# Fitting a minibinder to a bacterial carboxymuconolactone decarboxylase-like protein

This site asks a binder to do two kinds of chemistry at once. On the target, a bacterial carboxymuconolactone decarboxylase-like domain-containing protein, greasy side chains lie among lysines, arginines and glutamates, so a partner must cover hydrophobic surface without stranding charges. All structures and outcomes here are computed, and none has been checked by experiment.

Target: MVPRKTRANPVHALKLPDQRRLDPAIKALFAKFKEKIGFVPNVFRSYTLRPSRLEHFRQYNNELMLGDSGLTRLEREMIAVVVSSVNHCHYCLVAHGAAVRVLSGDARLGDQLAANYRAAELPKRQRAMLDFTWKLSETPAAIEESDRAVLRRAGFSDEDIFDIAEVTGFYNASNRLASAVDARPNAEYFDMGR

Starting binder, 94 residues: SPEFRRILRKIEEGIRRVKESGGAEPEYEALVAVQAEFMRYRRRVGAAAARDVDEAGRAFNELMTDEELSRAARAARRRDKRLLKSFAIIVGIR

Computed backbone of the complex, before any changes:
């Protein structure tokens, strides 16, 4: 009988450094999150194992998900949920499902995408986007010009196709890290947008 | 949409009043009340408001300093903890 995992901390399965001895800049960032959203996302606590990478991850994630794009922020979060459903990433499904619920104002949409995006009633443009996301996540080597052509016919520019692909790739990497360390979603995410 | 345009103008005016008052607490409370109105609009309209949500978030980020956003977040928390989390996501505070 394999013993059940016992968690030593609420963040993930790896031992975290002494949180009282974190660099002042990281403590200030965590205080900012507590003030602005009421908790510190566990993904940032996870990165205290590699503090210099925490800031790079945050800045890149912010630019990718919040910066200018032909995709709305809702659409980019929908990509994150669908990637996470391919990879069965619990942390990412919960966190990005919450973002979809808040950004869309539709609690059912977040849950539908997490379970099976094909069951959601979506505009053809968004369905084409998520079909590409799914295929790129499952079988990246099988992507070919006909897949890009479908996106162009749905009205996506080459810049948009690049953004779809980049968000998809980013969350495939994030999902793998989260699963590898058994990352746990913050309890606060479960009630967001309900 | 004319409804969203009206709400966006209220957001922009609320931000202006916060600045003109030197950050007076009643002006933050008024701004949070406008944010709550926006959240009700978004819940009613749903995913069709996705670009409106992006535009509202952009207005907050472009027009407010990080300190002002923190003050608004505290006011939102005092009003309703659900509003705090929704505010953070719509603004894009990470």
């Amino acid at each position: 009988m394999v013993p059940r995992k016992t968690r030593a901390n609420p963040v993930h399965a790896l031992k975290l450094p002494d949180q009282r001895r974190l660099d002042p800049a990281i403590k200030a960032l965590f205080a900012k999150f507590k003030e602005k959203i009421g908790f510190v996302p566990n993904v940032f606590r996870s990165y205290t194992l590699r503090p210099s990478r925490l800031e790079h991850f945050r800045q890149y994630n912010n630019e990718l998900m919040l910066g200018d794009s032909g995709l709305t922020r809702l659409e980019r979060e929908m990509i994150a949920v669908v990637v996470s459903s391919v990879n069965h990433c619990h942390y990412c499904l919960v966190a990005h499902g919450a973002a979809v619920r808040v950004l869309s104002g539709d609690a059912r949409l977040g849950d539908q995408l997490a379970a099976n995006y094909r069951a959601a009633e979506l505009p053809k443009r968004q369905r084409a986007m998520l079909d590409f996301t799914w295929k790129l996540s499952e079988t990246p080597a099988a992507i070919e010009e006909s897949d890009r052509a479908v996106l162009r016919r749905a009205g996506f520019s080459d810049e948009d196709i690049f953004d779809i692909a980049e968000v998809t790739g980013f969350y495939n990497a994030s999902n793998r890290l989260a699963s590898a360390v058994d990352a746990r979603p913050n309890a606060e995410y479960f009630d967001m947008g309900r | 949409s004319p409804e969203f345009r009206r709400i966006l103008r209220k957001i922009e005016e609320g931000i202006r009043r916060v600045k003109e008052s030197g950050g007076a607490e009643p002006e933050y409370e008024a701004l949070v009340a406008v944010q709550a109105e926006f959240m009700r609009y978004r819940r009613r309209v749903g995913a069709a408001a996705a670009r409106d949500v992006d535009e509202a978030g952009r207005a907050f980020n472009e027009l407010m300093t990080d300190e002002e956003l923190s003050r608004a977040a505290r006011a939102a928390r005092r009003r309703d903890k659900r509003l705090l989390k929704s505010f953070a996501i719509i603004v894009g505070i990470r």

Each mutant is compared with its parent, the best design so far. Changed residues belong to the binder, and the partners they touch belong to the target. Changes come in pairs, so neither can be judged alone.

## Ala50Pro and Ile89Val

Ala50, in helix 3, rests on target Thr72 and Leu74. Ile89, in helix 5, lies against Ala99, Val102, Leu103 and Met192, and its backbone hydrogen-bonds to Arg73. The pair is predicted to be severely damaging. No reliable docking remains to inspect, but proline may disturb the helix while valine offers less hydrophobic surface.

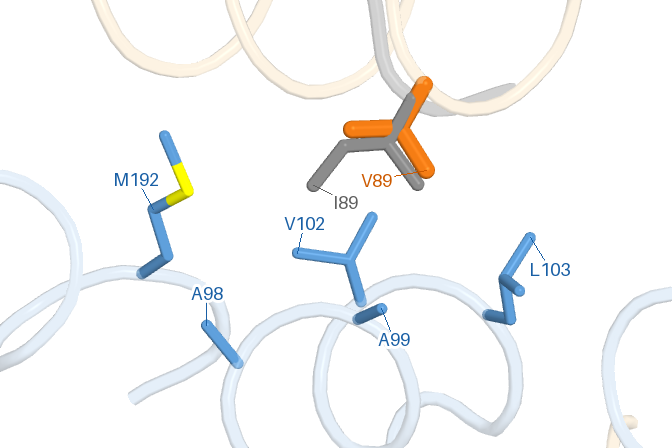
Ile89Val beside target Ala99, Val102, Leu103 and Met192, with the old side chain gray, the new one orange and target residues blue. Dashes in these pictures mark polar contacts in a single prediction; some don't hold up in repeat predictions, and the text doesn't count them.

## Arg43His and Ile89Leu

Arg43, in helix 2, only grazes target Gly105, while Ile89 occupies the hydrophobic patch around Val102. Predicted binding is sharply reduced, and again the binder finds no convincing position. Leucine's different branching could matter, but so could losing the arginine, and the contacts cannot decide.

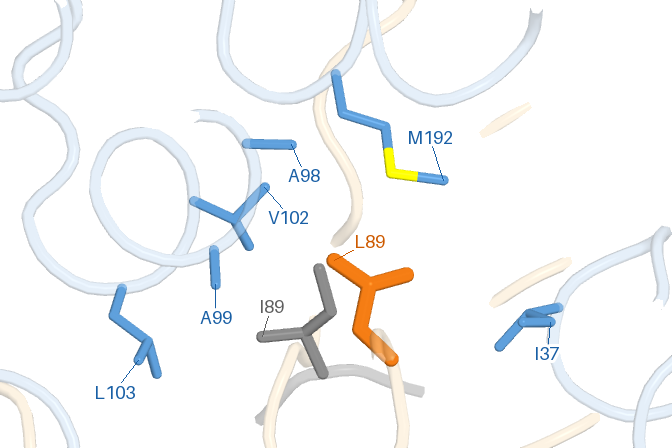
Ile89Leu among target Ile37, Ala99, Val102, Leu103 and Met192.

## Lys85Gln and Ile89Met

Both helix 5 residues, Lys85 and Ile89, touch target Met192, with Ile89 also covering Ala99, Val102 and Leu103. The modelled interface improves greatly, and this mutant becomes the parent.

Gln85 still meets Met192. Met89 keeps Ala99, Val102 and the backbone bond to Arg73, but gives up Leu103 and Met192. These contacts do not explain the gain, though a neutral glutamine may be easier than lysine to bury against methionine.

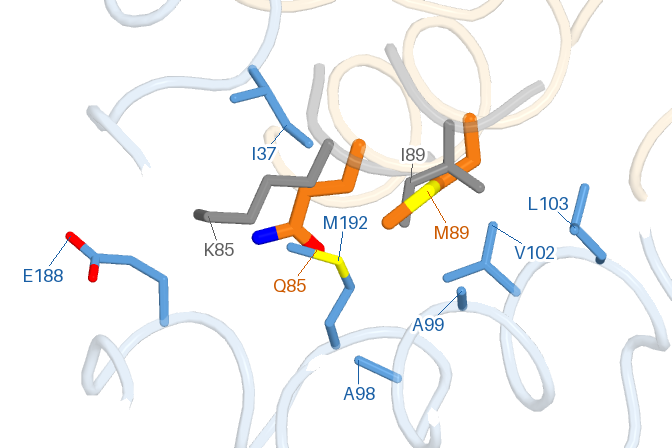
Ile89Met and Lys85Gln near target Ile37, Ala99, Val102, Leu103 and Met192.

## Arg74His and Gly92Met

Arg74, in helix 4, forms a salt bridge with target Glu35, and Gly92, in the terminal loop, brushes Leu66 and Arg73. The predicted effect is negative. Met92 gains packing on Asn62 and Leu66, but His74 has no lasting partner, and neighboring binder contacts shift. The lost bridge or the loop's lost glycine flexibility may outweigh the new packing.

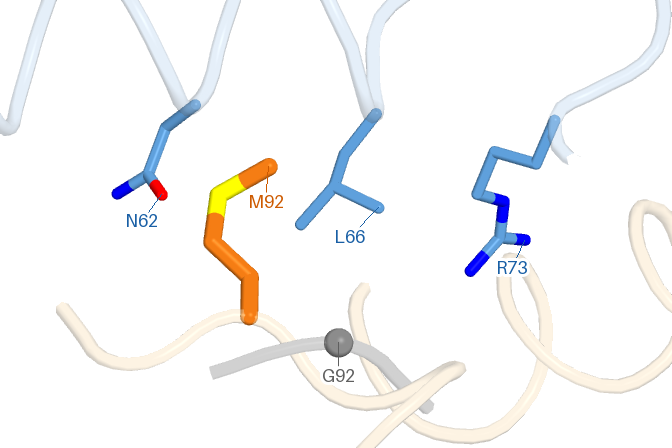
Gly92Met with target Asn62, Leu66 and Arg73.

## Ala47Met and Arg94Gln

The loop residue Ala47 bonds to target Ser104, backbone to backbone. The terminal Arg94 lies on Asn62 and Leu66, its main chain bonding to Lys32 and Arg58. Predicted binding is essentially unchanged, so the parent stays. Met47 trades the Ser104 bond for packing on Leu109, while Gln94 only skims the target. Either gains offset losses, or the old contacts contribute little.

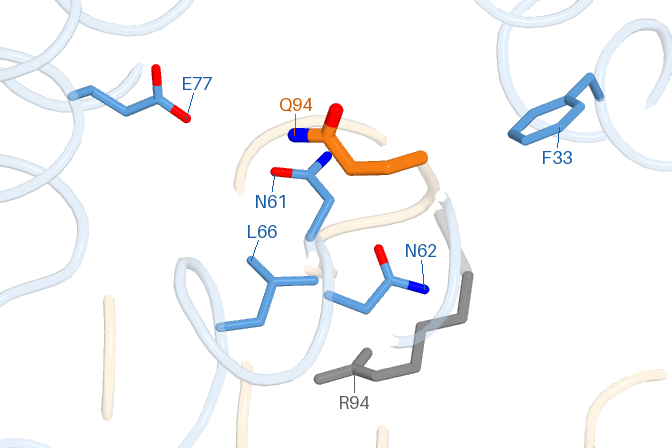
Arg94Gln near target Asn61, Asn62 and Leu66, with the old binder superposed on the new pose.

## Met89Val and Ile93Tyr

Met89 sits on target Ala99 and Val102, and Ile93, in the terminal loop, covers Phe33, Lys36 and Ile37. This mutant is inferior by the score.

Tyr93 keeps Phe33 and reaches Phe44, Phe57, Arg58 and Asn61, but leaves Lys36 and Ile37. Val89 touches Val102 and Leu103 without the backbone bond to Arg73, and binder Asp54 loses its salt bridge to that arginine. The bulky ring may pull the tail away from its anchors.

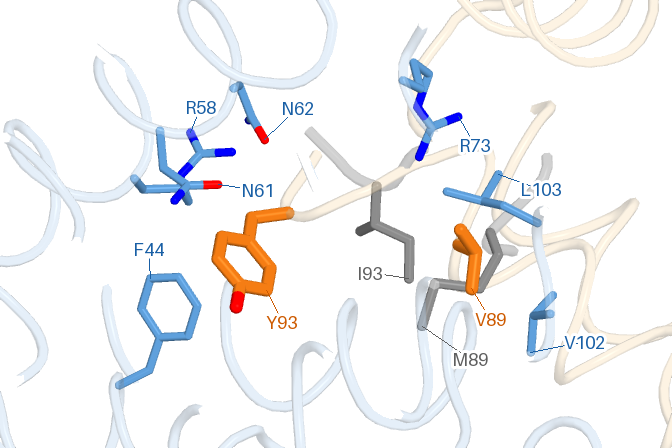
Ile93Tyr and Met89Val with target Phe44, Arg58, Asn61, Arg73, Val102 and Leu103.

## Gly57Ala and Asp66Met

Gly57, in helix 3, has no regular partner, whereas Asp66, in helix 4, pairs with the charge of target Lys36. The modelled interface deteriorates badly. Met66 hardly reaches Lys32 or Lys36, Ala57 just meets Arg73, and binder Met89 loses its backbone bond to Arg73. Removing the lysine's countercharge is a plausible cause, as is crowding by the new methyl group.

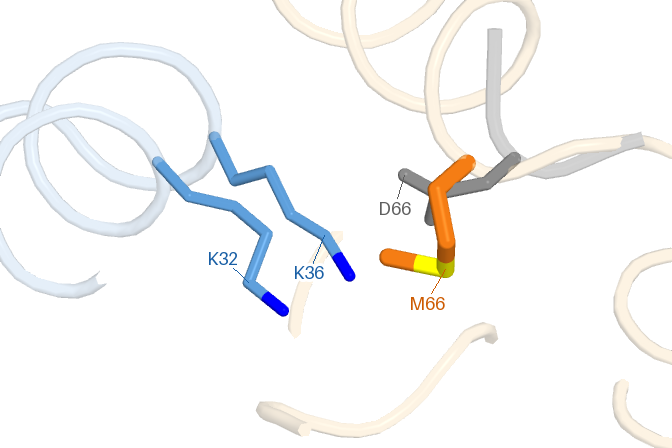
Asp66Met opposite target Lys32 and Lys36.

## Ala33Asp and Leu84Gln

Ala33, in helix 2, makes no steady contact, and Leu84, in helix 5, leans on target Lys36 and Ile37. The pair is predicted to be advantageous and is carried forward.

Gln84 retains that packing and adds a hydrogen bond to the Glu35 backbone, while binder Asp66 and Ser70 gain hydrogen bonds to Lys36. An amide probably suits this partly polar helix end better than leucine does. Asp33 stays off the target, though it could act through the binder's fold or charge.

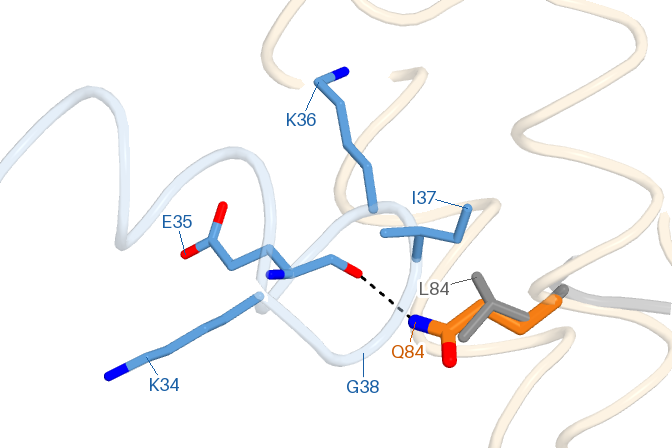
Leu84Gln against target Glu35, Lys36, Ile37 and Gly38.

## Arg42Val and Met89Ile

Arg42, in helix 2, bonds to the backbone of target Val102 and lies across Ser104 and Gly105. Met89 now touches Ala99, Val102 and Met192. Predicted binding is improved, giving a new parent.

Val42 makes only glancing contact. The restored Ile89 exchanges Ala99 for Leu103 and keeps the Arg73 bond. Isoleucine may fit better in this background, which suggests that methionine was not essential to the earlier gain.

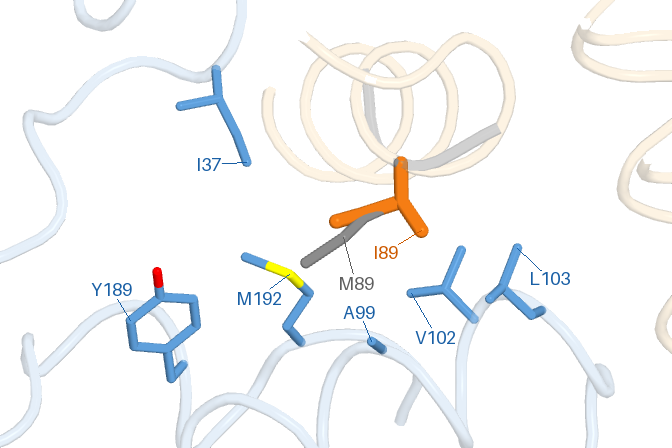
Met89Ile beside target Ala99, Val102, Leu103 and Met192.

## Arg51Ser and Asp54Glu

On helix 3, Arg51 bonds to the backbone of target Gly70 and rests on Thr72, close to the like-charged Arg125. Asp54 touches Thr72 and Arg73, bonding to the latter's backbone. These changes are predicted to be damaging. Glu54 reproduces the aspartate's contacts, but Ser51 lets go of the target. The arginine's reach seems worth more than relief from charge repulsion.

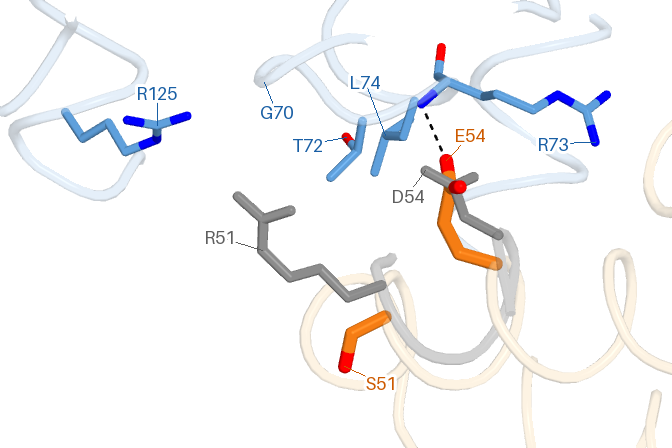
Asp54Glu and Arg51Ser with target Gly70, Thr72, Arg73 and Arg125.

## Val42Ile and Gln85Tyr

Val42 skirts the target from Val102 to Gly105, and Gln85 contacts Ile37 and Met192. The pair is predicted to be tolerated, without displacing the parent. Ile42 remains peripheral. Tyr85 adds Phe39 and Glu188, but binder Ile89 loses Met192, so the ring may redistribute packing more than strengthen it.

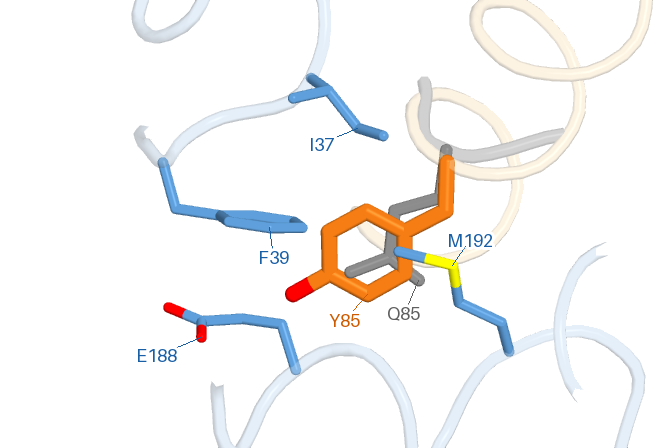
Gln85Tyr among target Ile37, Phe39, Glu188 and Met192.

## Ala50His and Asp54Tyr

Ala50 covers target Thr72 and Leu74, while Asp54 holds Thr72 and the Arg73 backbone. By the score, the mutant is about level with the parent, which is retained.

His50 hydrogen-bonds to Thr72 and reaches Glu75. Tyr54 swaps the Arg73 bond for bonds to Arg76 and the Gly67 and Ser69 backbones, while binder Arg51 slips off Thr72. There is evidently room here, but the new polar bonds may only repay the cost of displacing water.

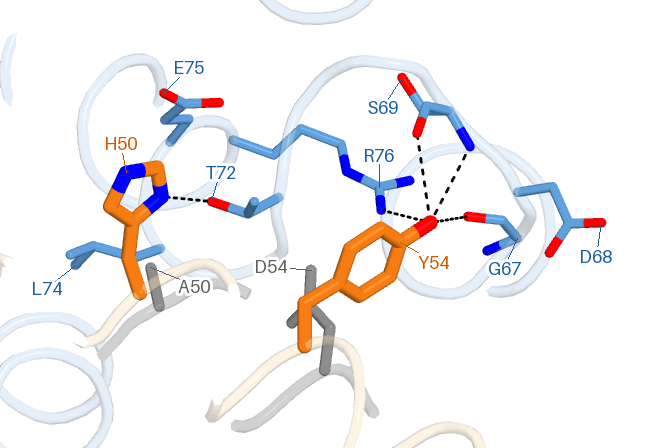
Asp54Tyr and Ala50His near target Gly67, Ser69, Thr72, Glu75 and Arg76.

## Gly46Gln and Arg94Tyr

The loop residue Gly46 lightly touches target Ser104. Arg94 lies along Asn62 and Leu66, with hydrogen bonds to both and to Lys32 and Arg58. The predicted effect is strongly negative, leaving no trustworthy complex. Since glutamine was tolerated at position 94, losing arginine is an unlikely explanation by itself. The rigid ring may not fit, or the loop may need its glycine.

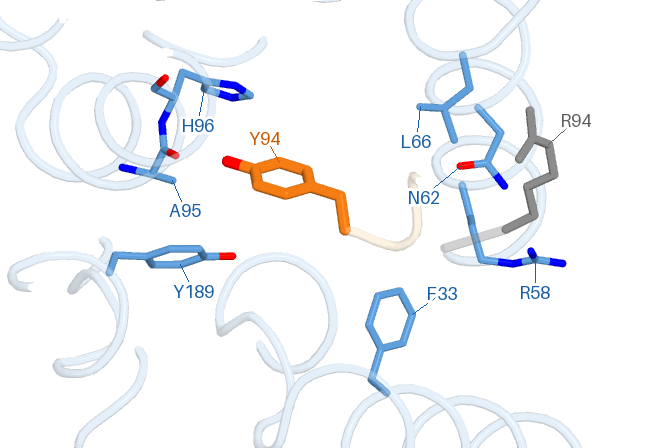
Arg94Tyr near target Phe33, Arg58, Asn62 and Leu66, with the mutant superposed on the parent's pose.

## Gln84Pro and Gly92Glu

Gln84 bonds to the backbone of target Glu35 and lies on Lys36 and Ile37, while Gly92 sits lightly by Leu66 and Arg73. Predicted binding is greatly reduced. Pro84 retains only a faint touch on Lys36 and may distort helix 5. Glu92 puts a charge against the hydrophobic Leu66, which binder Arg94 no longer packs against. Either could be costly.

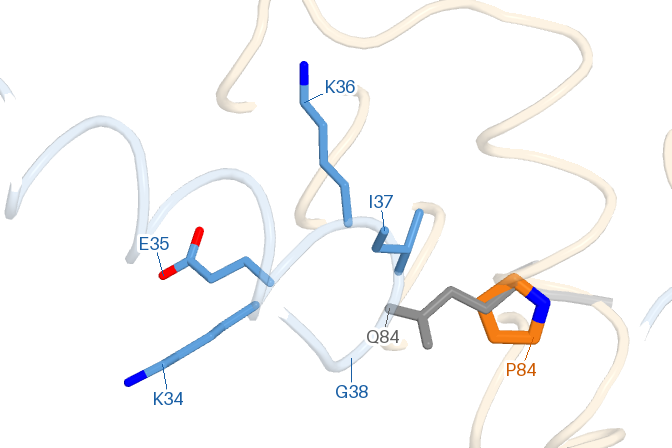
Gln84Pro beside target Glu35, Lys36 and Ile37.

## Ala47Gly and Ser70Asp

Ala47 makes its main-chain bond to target Ser104, and Ser70, in helix 4, just reaches Glu35 and Lys36. The modelled interface is neither better nor worse, and the parent stands. Gly47 preserves the bond, which needs no side chain. Asp70 forms a salt bridge with Lys36, perhaps redundantly, since binder Asp66 already supplies one.

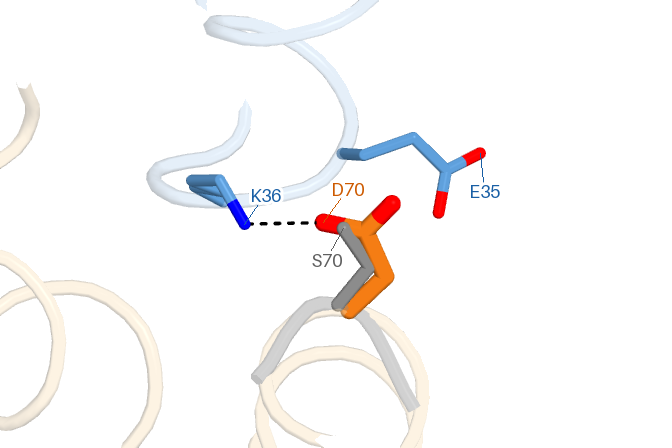
Ser70Asp facing target Glu35 and Lys36.

## What this target asks of a binder

The best design is the Arg42Val and Met89Ile mutant. It differs from the start by Ala33Asp, Arg42Val, Leu84Gln and Lys85Gln, and its confidently modelled interface is far superior by the score.

Its sequence: SPEFRRILRKIEEGIRRVKESGGAEPEYEALVDVQAEFMRYVRRVGAAAARDVDEAGRAFNELMTDEELSRAARAARRRDKRLQQSFAIIVGIR

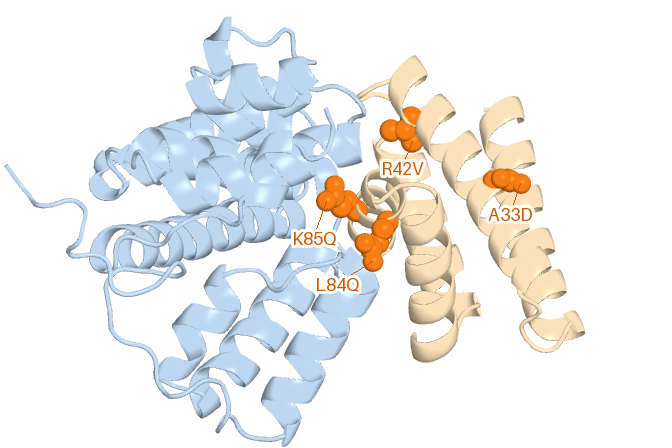
The whole complex, with the target pale blue, the binder pale orange and side chains that differ from the start as orange spheres.

The predictions favor an interface carried by helix 5 and the tail. Binder position 89 suits isoleucine or methionine against the target's Val102 patch, with the backbone at 89 and 90 bonding to Arg73. Ile93 covers target Phe33, Lys36 and Ile37. Glutamine suits position 84, beside the target's Glu35 backbone, and a neutral residue suits 85, against Met192.

Around this core, the models favor an acid at binder position 66 for target Lys36, and Arg51 reaching target Gly70 and Thr72. Binder positions 47, 50 and 54 accept varied side chains, though extra contacts there bring no predicted gain.

With the caution that every change had a partner, the predictions argue against proline in the contacting helices, valine or leucine at 89, tyrosine at 93 or 94, and replacing the glycines at 46, 57 and 92. They also disfavor giving up binder Asp66 or Arg74, which formed salt bridges to target Lys36 and Glu35.